The surface this nanobody covers is a largely nonpolar patch of helix and strand, bordered by loops carrying charged residues, on a PAS domain-containing protein from Rhodopseudomonas. Every structure here, and every gain, loss or tie, is computed rather than measured.

Target sequence: MFANPSSVEVVRHVPHRWLISQWARGGRIPDPAMVPFAFEPASLDMSRSIVTRVVGLAEPRRYQILHYGSLLSAATGLEPRGLHLDEFLSPAARDHMLAQYELCRRSRKPVYSISSVSDAHDVPVDYEKLLLPFTNAGGEVHCIFTTSLLISTEGRFERDGIFANGDFPAPRSAVVYTINVARQNLVPSSVAV

Starting nanobody: DVQLQESGGGSVQAGGSLTLSCTASGLTNYPDVMGWYRQAPGKERELIATIARSGGTLYKDSVQGRFIITRDNTGDNTKSTVTLQMNRLKPEDTAVYYCNTFIFSTGENTWGQGTRVTVSS

Here is the predicted structure of the unmutated complex.
């Protein structure tokens, strides 16, 4: 997967920039269930978010879904909690999504992408995706928080079921960035007490 | 129905210690996260400390190193207890403290009735 190193300025949606800045203050989470508590409540919309746990030691890793936001369920018709990302997507969509997760895990950086799809009415829409890697006490990326913003020319995210029948198509085009941010502490401090 | 019972509040002089306890009962599954919030008069409720089912903890910066959160689950998952040991208390710690449980899959919070802590100079 080709990715462009960049600054936070390429992130179009300002609330996503706020999430990156909050992540940069403390991207260490001892348990994936605590991801919501890493952010100011007003900054976070879990309804359009995914939380995954990194599973196994093989390369590439697998990513198990622990949380799948209600707006995403409405748009896709999926309730994939407990499944791995590789278990329900078409081969092309799966490869595209997993490559971004692998990039995020390996780089230990936010990954931001802009993808173009056709909605159910053949209208081109962009969607933005932000991936934030969280480390455990050992300094390993063990979960990834993902949030998405779908923008259609009709201005509605879920009204018309943009992704009919729960299939998540591969995008027609995508631009992927890794975001360079000064991160405060990647070394665990949990046992200091 | 989940029931939360807090105890351990009271009055103490600055520099003192208190231990808060909260028992969640009527559970069908252990909460993913338990924690403590506080609310001082005229202020918004704020997060103080959380502890995950796995034992991982997060603290508000101003209490880091002074407060210790711990958690004990029963073997049959119908009961879970969270404890907040508060040391080197300051007048600024005066508030009503609320116990909280959080279920990650649903995003649901359950709250206790609150227990008052007063720290005098």
């Amino acid at each position: 997967m080709f990715a462009n190193p960049s600054s936070v300025e390429v992130v179009r949606h300002v609330p996503h920039r706020w999430l990156i800045s909050q992540w940069a203050r403390g991207g260490r989470i001892p348990d994936p269930a605590m991801v919501p508590f890493a952010f100011e409540p007003a900054s976070l919309d879990m309804s359009r978010s995914i939380v995954t746990r990194v599973v196994g030691l093989a390369e590439p890793r697998r990513y198990q879904i622990l949380h799948y936001g209600s707006l995403l369920s409405a748009a896709t018709g999926l309730e994939p909690r407990g499944l791995h990302l590789d278990e329900f997507l078409s081969p092309a969509a799966r490869d595209h999504m997993l490559a971004q997760y692998e990039l995020c895990r390996r780089s230990r950086k936010p990954v931001y992408s802009i993808s173009s799809v056709s909605d159910a009415h053949d209208v081109p829409v962009d969607y933005e995706k932000l991936l934030l890697p969280f480390t455990n006490a050992g300094g390993e990326v063990h979960c990834i928080f993902t949030t998405s913003l779908l923008i259609s020319t009709e201005g509605r995210f879920e009204r018309d079921g943009i992704f009919a029948n729960g299939d998540f198509p591969a995008p027609r085009s995508a631009v992927v960035y890794t975001i360079n941010v000064a991160r405060q502490n990647l070394v665990p401090s949990s046992v200091a007490v | 129905d989940v029931q939360l019972q807090e105890s351990g509040g009271g009055s103490v002089q600055a520099g003192g210690s208190l231990t808060l306890s909260c028992t969640a009962s009527g559970l069908t599954n252990y909460p993913d996260v338990m924690g403590w919030y506080r609310q001082a008069p005229g202020k918004e409720r704020e997060l103080i400390a959380t502890i995950a089912r796995s034992g991982g903890t997060l603290y508000k910066d101003s209490v880091q190193g002074r407060f210790i959160i711990t958690r004990d689950n029963t073997g049959d998952n119908t009961k879970s207890t969270v404890t907040l040991q508060m040391n080197r208390l300051k007048p600024e710690d005066t508030a009503v403290y609320y116990c909280n449980t959080f279920i990650f899959s649903t995003g649901e919070n359950t709250w206790g009735q609150g227990t008052r802590v007063t720290v005098s100079s």

Numbering is sequential along each chain, not by an antibody scheme. Substitutions are always in the binder, and each trial is compared with the parent, the best design so far.

At the start, the binder's CDR2 lies by target P30, D31 and M34. Its CDR3 reaches across target P36 and F37 to the strand residues V51, L66 and H67.

Trial 1. Binder G56, in CDR2, only grazes target P30 and M34. What follows from G to D at position 56?

Result: The modelled interface deteriorates, and no reliable pose emerges. A carboxylate near target D31 may be unwelcome in this setting, but without a pose that is conjecture.

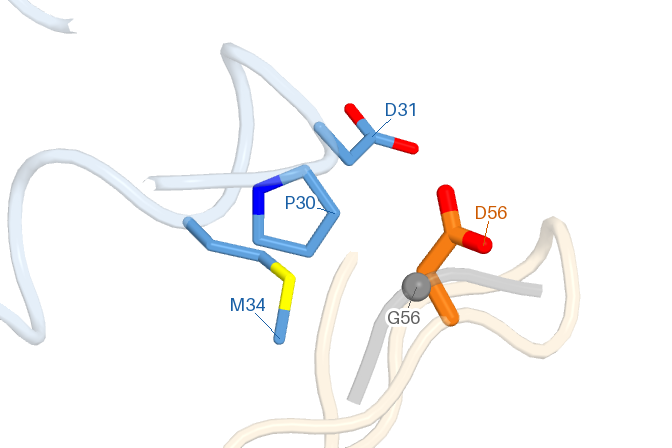
G to D at position 56 beside target P30, D31 and M34, with the old side chain gray, the new one orange and target residues blue. Throughout, dashed lines are the polar contacts of just the one model drawn; a bond that most other predictions lack is treated as absent in the text.

Trial 2. Binder F104, in CDR3, rests against target A33, P36, V51, L66 and H67. How does F to Y at position 104 fare?

Result: It is computed to be strongly unfavorable, and the binder cannot be placed with confidence. The added hydroxyl may be hard to accommodate in this mostly nonpolar pocket.

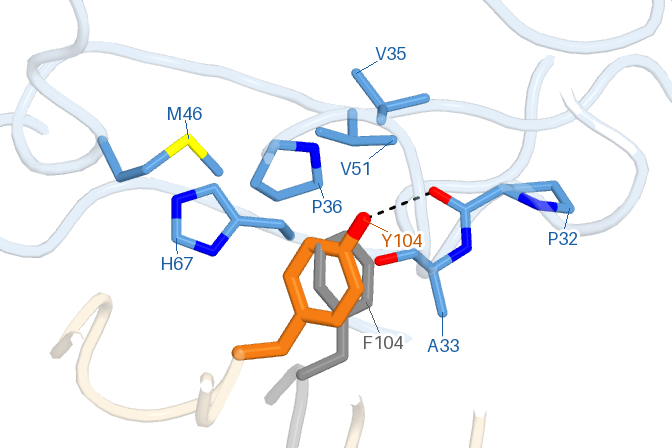
F to Y at position 104, among target A33, P36, V51 and H67.

Trial 3. Binder V33, in CDR1, contacts target A33, M34 and F37, G56 skims P30 and M34, and S105 leans on R81. What comes of V to A at position 33, G to D at position 56 and S to D at position 105 together?

Result: The modelled interface improves greatly, and this design becomes the parent. Binder A33 keeps target A33 and F37, D56 meets P30 despite the like charge of nearby D31, and D105 forms a salt bridge with R81. The pose shifts, bringing binder N100 onto target F37 and binder F102 onto M46, while F104 leaves P36. The smaller alanine may let the binder reseat, but no single substitution can take the credit. Notably, D56 was unfavorable alone.

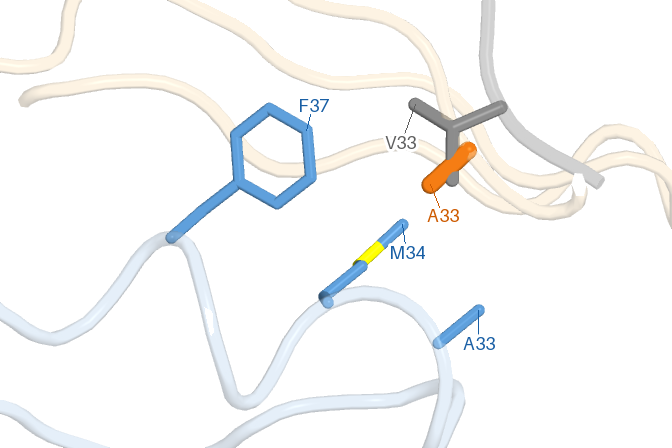
V to A at position 33, facing target A33, M34 and F37.

Trial 4. Binder F104 now sits among target P32, A33, V51, L66 and H67, with a backbone hydrogen bond to H67. Binder T57 brushes target P30, M34 and V191, and T106 brushes H67. What is the effect of T to L at position 57, F to L at position 104 and T to I at position 106?

Result: The combination is computed to be unfavorable. Binder L57 and I106 remain peripheral, while L104 keeps the hydrogen bond but loses target P32. Binder F102 also loses target M46. Leucine may fill the pocket less completely, though its effect is not isolated.

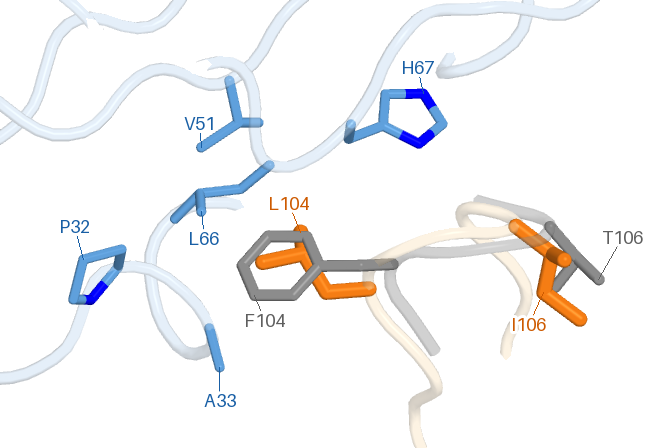
F to L at position 104 and T to I at position 106, near target P32, V51, L66 and H67.

Trial 5. Binder I103, in CDR3, has no lasting contact with the target. Does I to S at position 103 matter?

Result: The modelled interface improves, and S103 is carried forward. Serine makes no steady contact either, and the salt bridge from binder D105 to target R81 disappears, so the contacts do not explain the gain. An effect on the loop's shape is possible.

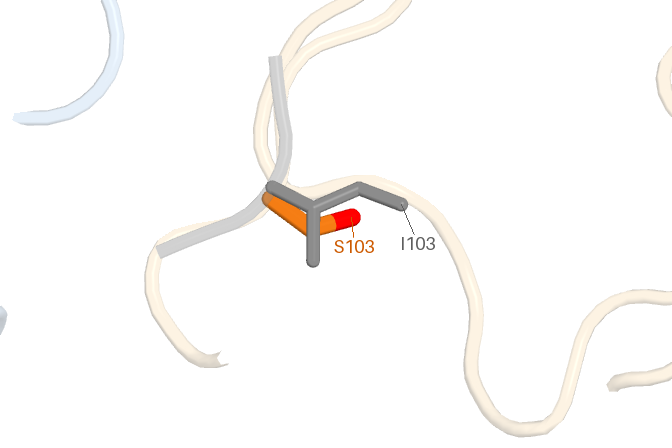
I to S at position 103, with no target residue close enough to draw.

Trial 6. Binder D32 barely reaches target A33, L58 lies against M34, and F104 occupies its pocket by H67. What happens with D to E at position 32, L to F at position 58 and F to Y at position 104?

Result: The modelled interface deteriorates. The pose moves, and binder Y104 hydrogen-bonds to the backbone of target P32, gaining P36 and M46 but losing L66. Binder F58 only grazes target M34, and E32 stays marginal. The blame cannot be divided, although tyrosine at 104 was also unfavorable alone.

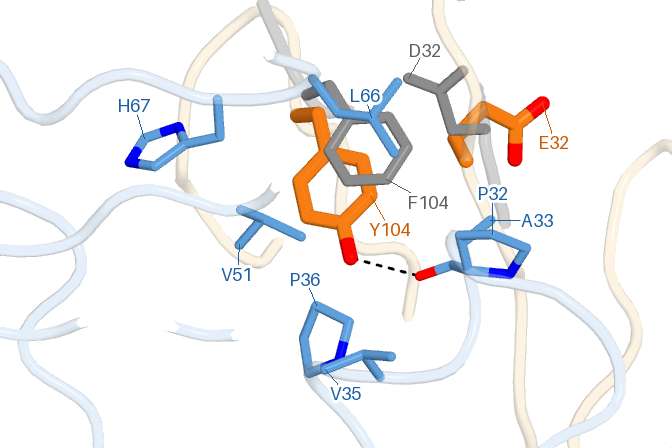
F to Y at position 104 and D to E at position 32, with target P32, A33, P36 and H67.

Trial 7. Binder D56 touches target P30 and sits near the similarly charged D31. What does D to F at position 56 do?

Result: The substitution is computed to be highly unfavorable. Binder F56 contacts both target P30 and D31, and the like-charge pairing is gone, so the contacts offer little explanation. Perhaps a bulky nonpolar ring suits this polar edge poorly.

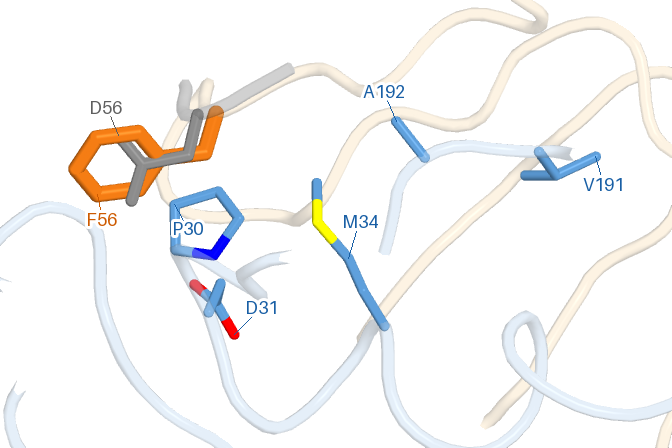
D to F at position 56, beside target P30, D31 and M34.

Trial 8. Binder N109, in CDR3, makes only glancing contact with target F37. How does N to E at position 109 compare?

Result: The modelled interface is essentially unchanged, and the parent stays. Binder E109 skims target P36, F37 and P41, none of which offers a positive charge, while binder Y37 loses its contact with F37.

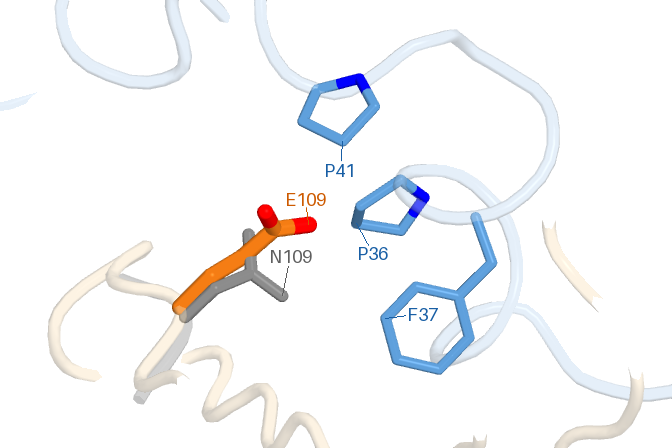
N to E at position 109, near target P36, F37 and P41.

Trial 9. Binder Y59, in CDR2, makes no steady target contact. What about Y to I at position 59?

Result: This is computed to be neutral and is not kept. Isoleucine also stays clear of the target, which probably explains the indifference.

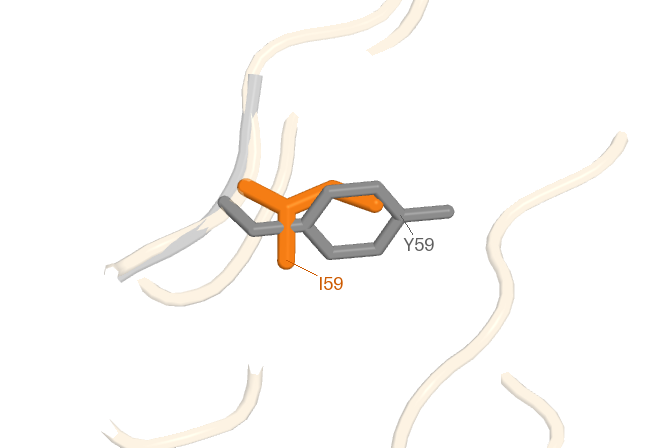
Y to I at position 59, with no target residue within drawing range.

Trial 10. Binder D56 lies on target P30 near D31, F102 covers P36, F37 and M46, and D105 just reaches R81. What results from D to Q at position 56, F to Y at position 102 and D to S at position 105?

Result: The modelled interface deteriorates sharply. Binder Q56 retains target P30 and S105 remains at the fringe of R81, but Y102 loses M46. That loss is a candidate cause, though any of the substitutions could contribute.

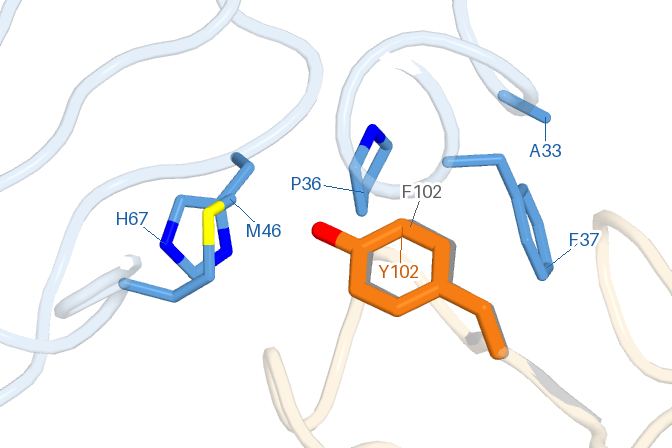
F to Y at position 102, among target P36, F37 and M46.

Trial 11. With binder F102 again starting against target P36, F37 and M46, what does F to Y at position 102 do alone?

Result: By itself it is computed to be strongly unfavorable. Binder Y102 again loses target M46, and the backbone hydrogen bond from binder F104 to target H67 breaks. The hydroxyl probably crowds a nonpolar site and disturbs CDR3, which could suffice to explain trial 10.

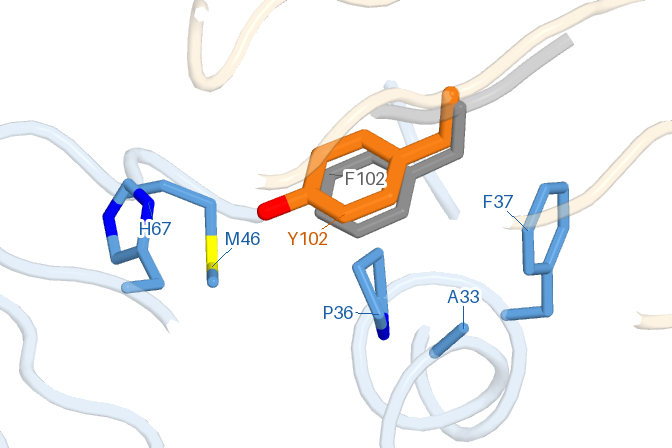
F to Y at position 102 on its own, with target P36, F37, M46 and H67.

Trial 12. Binder T50, in CDR2, nestles against target M34 and F37. What follows from T to W at position 50?

Result: The modelled interface deteriorates severely. Binder W50 keeps those neighbors and adds target D31 and A33. Touching more is not necessarily fitting better, and the indole is probably too large for this space.

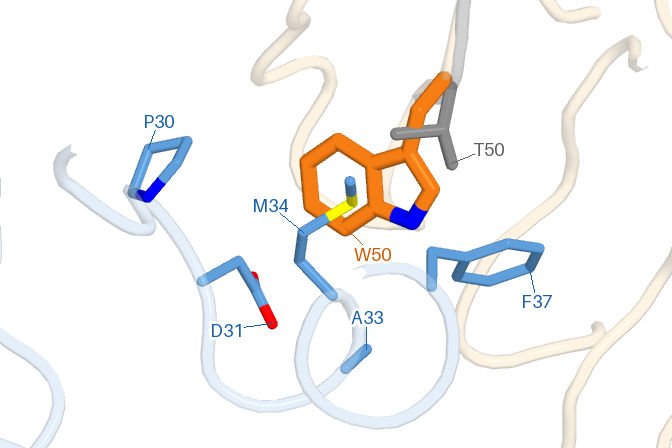
T to W at position 50, facing target D31, A33, M34 and F37.

Trial 13. Binder N109 still only brushes target F37. How does N to R at position 109 fare?

Result: It is computed to be favorable, and R109 joins the parent. Arginine lies along target P36 and F37 and hydrogen-bonds to the backbone of P36, while binder D105 settles against target R81. Unlike glutamate, arginine can donate a side-chain hydrogen bond to a backbone carbonyl, which may explain their different outcomes.

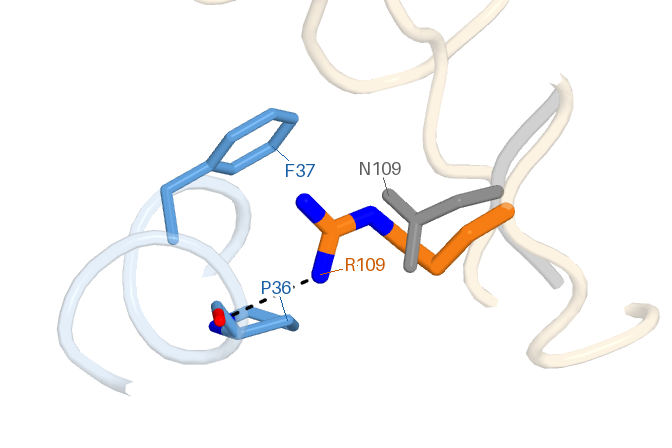
N to R at position 109, beside target P36 and F37.

Trial 14. Binder F104 fills its pocket, G107 skims target M46 and H67, and R109 engages P36 and F37. What comes of F to T at position 104, G to I at position 107 and R to M at position 109?

Result: The modelled interface deteriorates markedly. Binder T104 retains only target L66 and loses the hydrogen bond to H67, which I107 now touches. Binder M109 preserves the packing on target P36 and F37 but not the hydrogen bond. An underfilled pocket is a plausible cause, though not an isolated one.

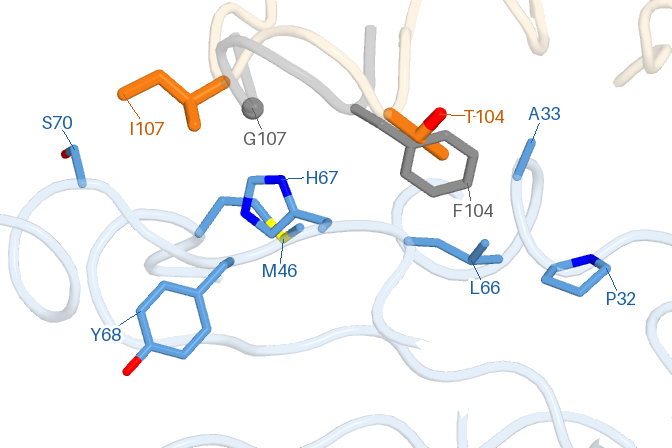
F to T at position 104 and G to I at position 107, near target M46, L66 and H67.

Trial 15. Binder G107, in CDR3, is at the margin of target M46 and H67. What is the effect of G to H at position 107?

Result: The change is computed to be unfavorable. Binder H107 contacts and hydrogen-bonds to target H67, but F104 loses its backbone bond to that residue, and D105 slips from R81. A bulky side chain here may distort a loop that glycine accommodates.

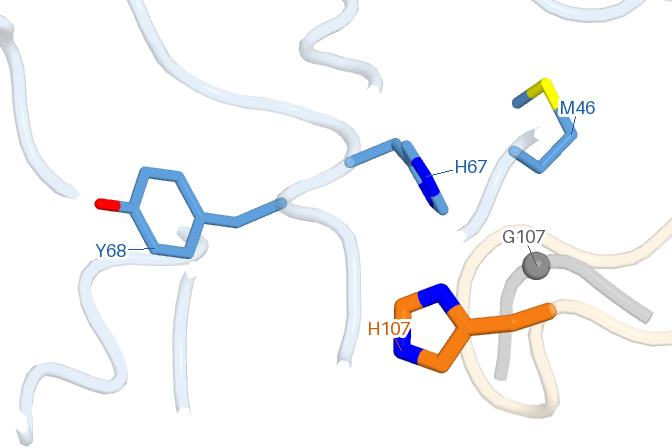
G to H at position 107, by target M46, H67 and Y68.

Trial 16. Binder F102 spans target P36, F37 and M46. What happens with F to T at position 102?

Result: The modelled interface holds about level, and the parent is retained. Binder T102 gives up target F37 but keeps P36 and M46. Binder R109 loses its packing, while new contacts elsewhere, including binder Y30 with target R81, may compensate. Given the tyrosine result, reaching M46 without crowding may matter more than having a ring.

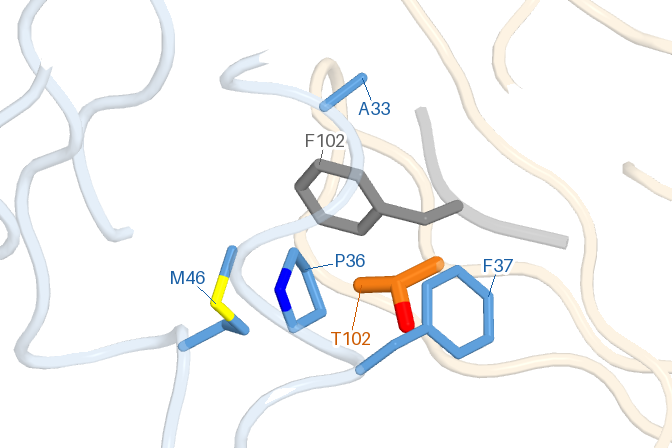
F to T at position 102, among target P36, F37 and M46.

Trial 17. Binder F104 contacts target P32, A33, V51, L66 and H67. How does F to M at position 104 compare?

Result: The exchange is computed to be neutral and is not adopted. Binder M104 reproduces all those contacts and the backbone hydrogen bond to H67. A long, flexible, nonpolar side chain apparently fills this pocket about as well as phenylalanine.

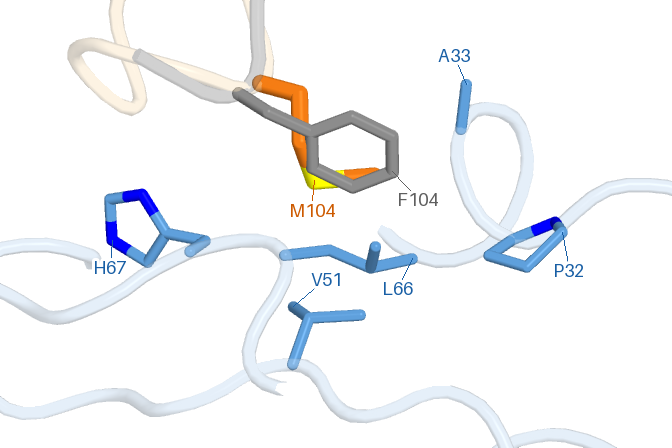
F to M at position 104, with target P32, A33, V51, L66 and H67.

Trial 18. Binder D56 rests on target P30 near D31, F102 on P36, F37 and M46, and D105 on R81. What results from D to W at position 56, F to Y at position 102 and D to N at position 105?

Result: The modelled interface deteriorates steeply. The pose shifts, with binder W56 spreading over target P30, D31 and V191, Y102 missing M46, and N105 scarcely reaching R81. Tyrosine at 102 could account for this alone, although a large ring at 56 was also costly in trial 7.

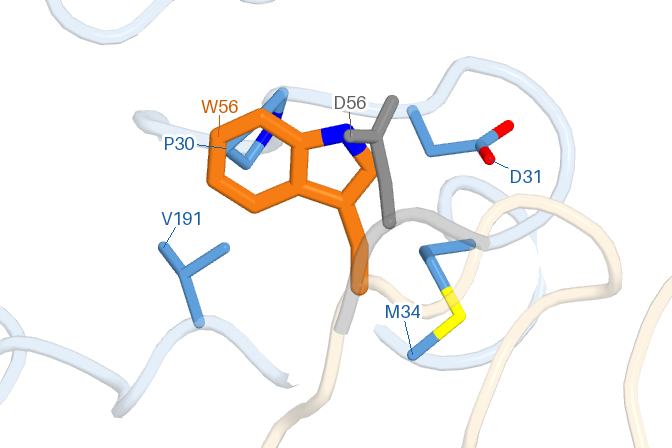
D to W at position 56, beside target P30, D31, M34 and V191.

The best design overall comes from trial 13. It carries V to A at position 33, G to D at position 56, I to S at position 103, S to D at position 105 and N to R at position 109. Its modelled interface is confidently placed and greatly improved over the start.

Final nanobody: DVQLQESGGGSVQAGGSLTLSCTASGLTNYPDAMGWYRQAPGKERELIATIARSGDTLYKDSVQGRFIITRDNTGDNTKSTVTLQMNRLKPEDTAVYYCNTFSFDTGERTWGQGTRVTVSS

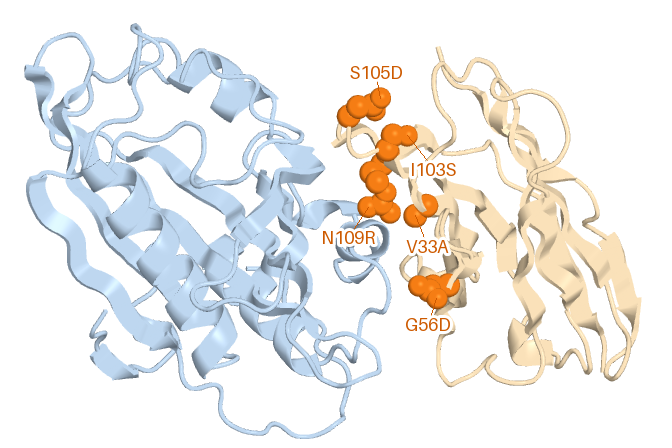
The whole final complex, with the target pale blue, the binder pale orange and side chains that differ from the start as orange spheres.

The predictions favor a binder that fits closely over this target's nonpolar patch. Target F37 is surrounded by binder A33, Y37, L47, T50, N100, F102 and R109. The pocket formed by target P32, A33, V51, L66 and H67 favors phenylalanine or methionine at binder position 104, with a backbone hydrogen bond to H67. Position 102 accepts phenylalanine or threonine, both of which reach target P36 and M46. Arginine is favored at 109, where it can bond to the backbone of target P36, and serine over isoleucine at 103, for reasons the contacts leave open.

At the edges, binder S54 hydrogen-bonds to target D31, D56 lies on P30 and D105 on R81, although the aspartates gained their place only together with A33. The predictions argue against tyrosine at binder positions 102 and 104, large rings at 50 and 56, and replacing G107 with a bulky residue, even when these changes add contacts.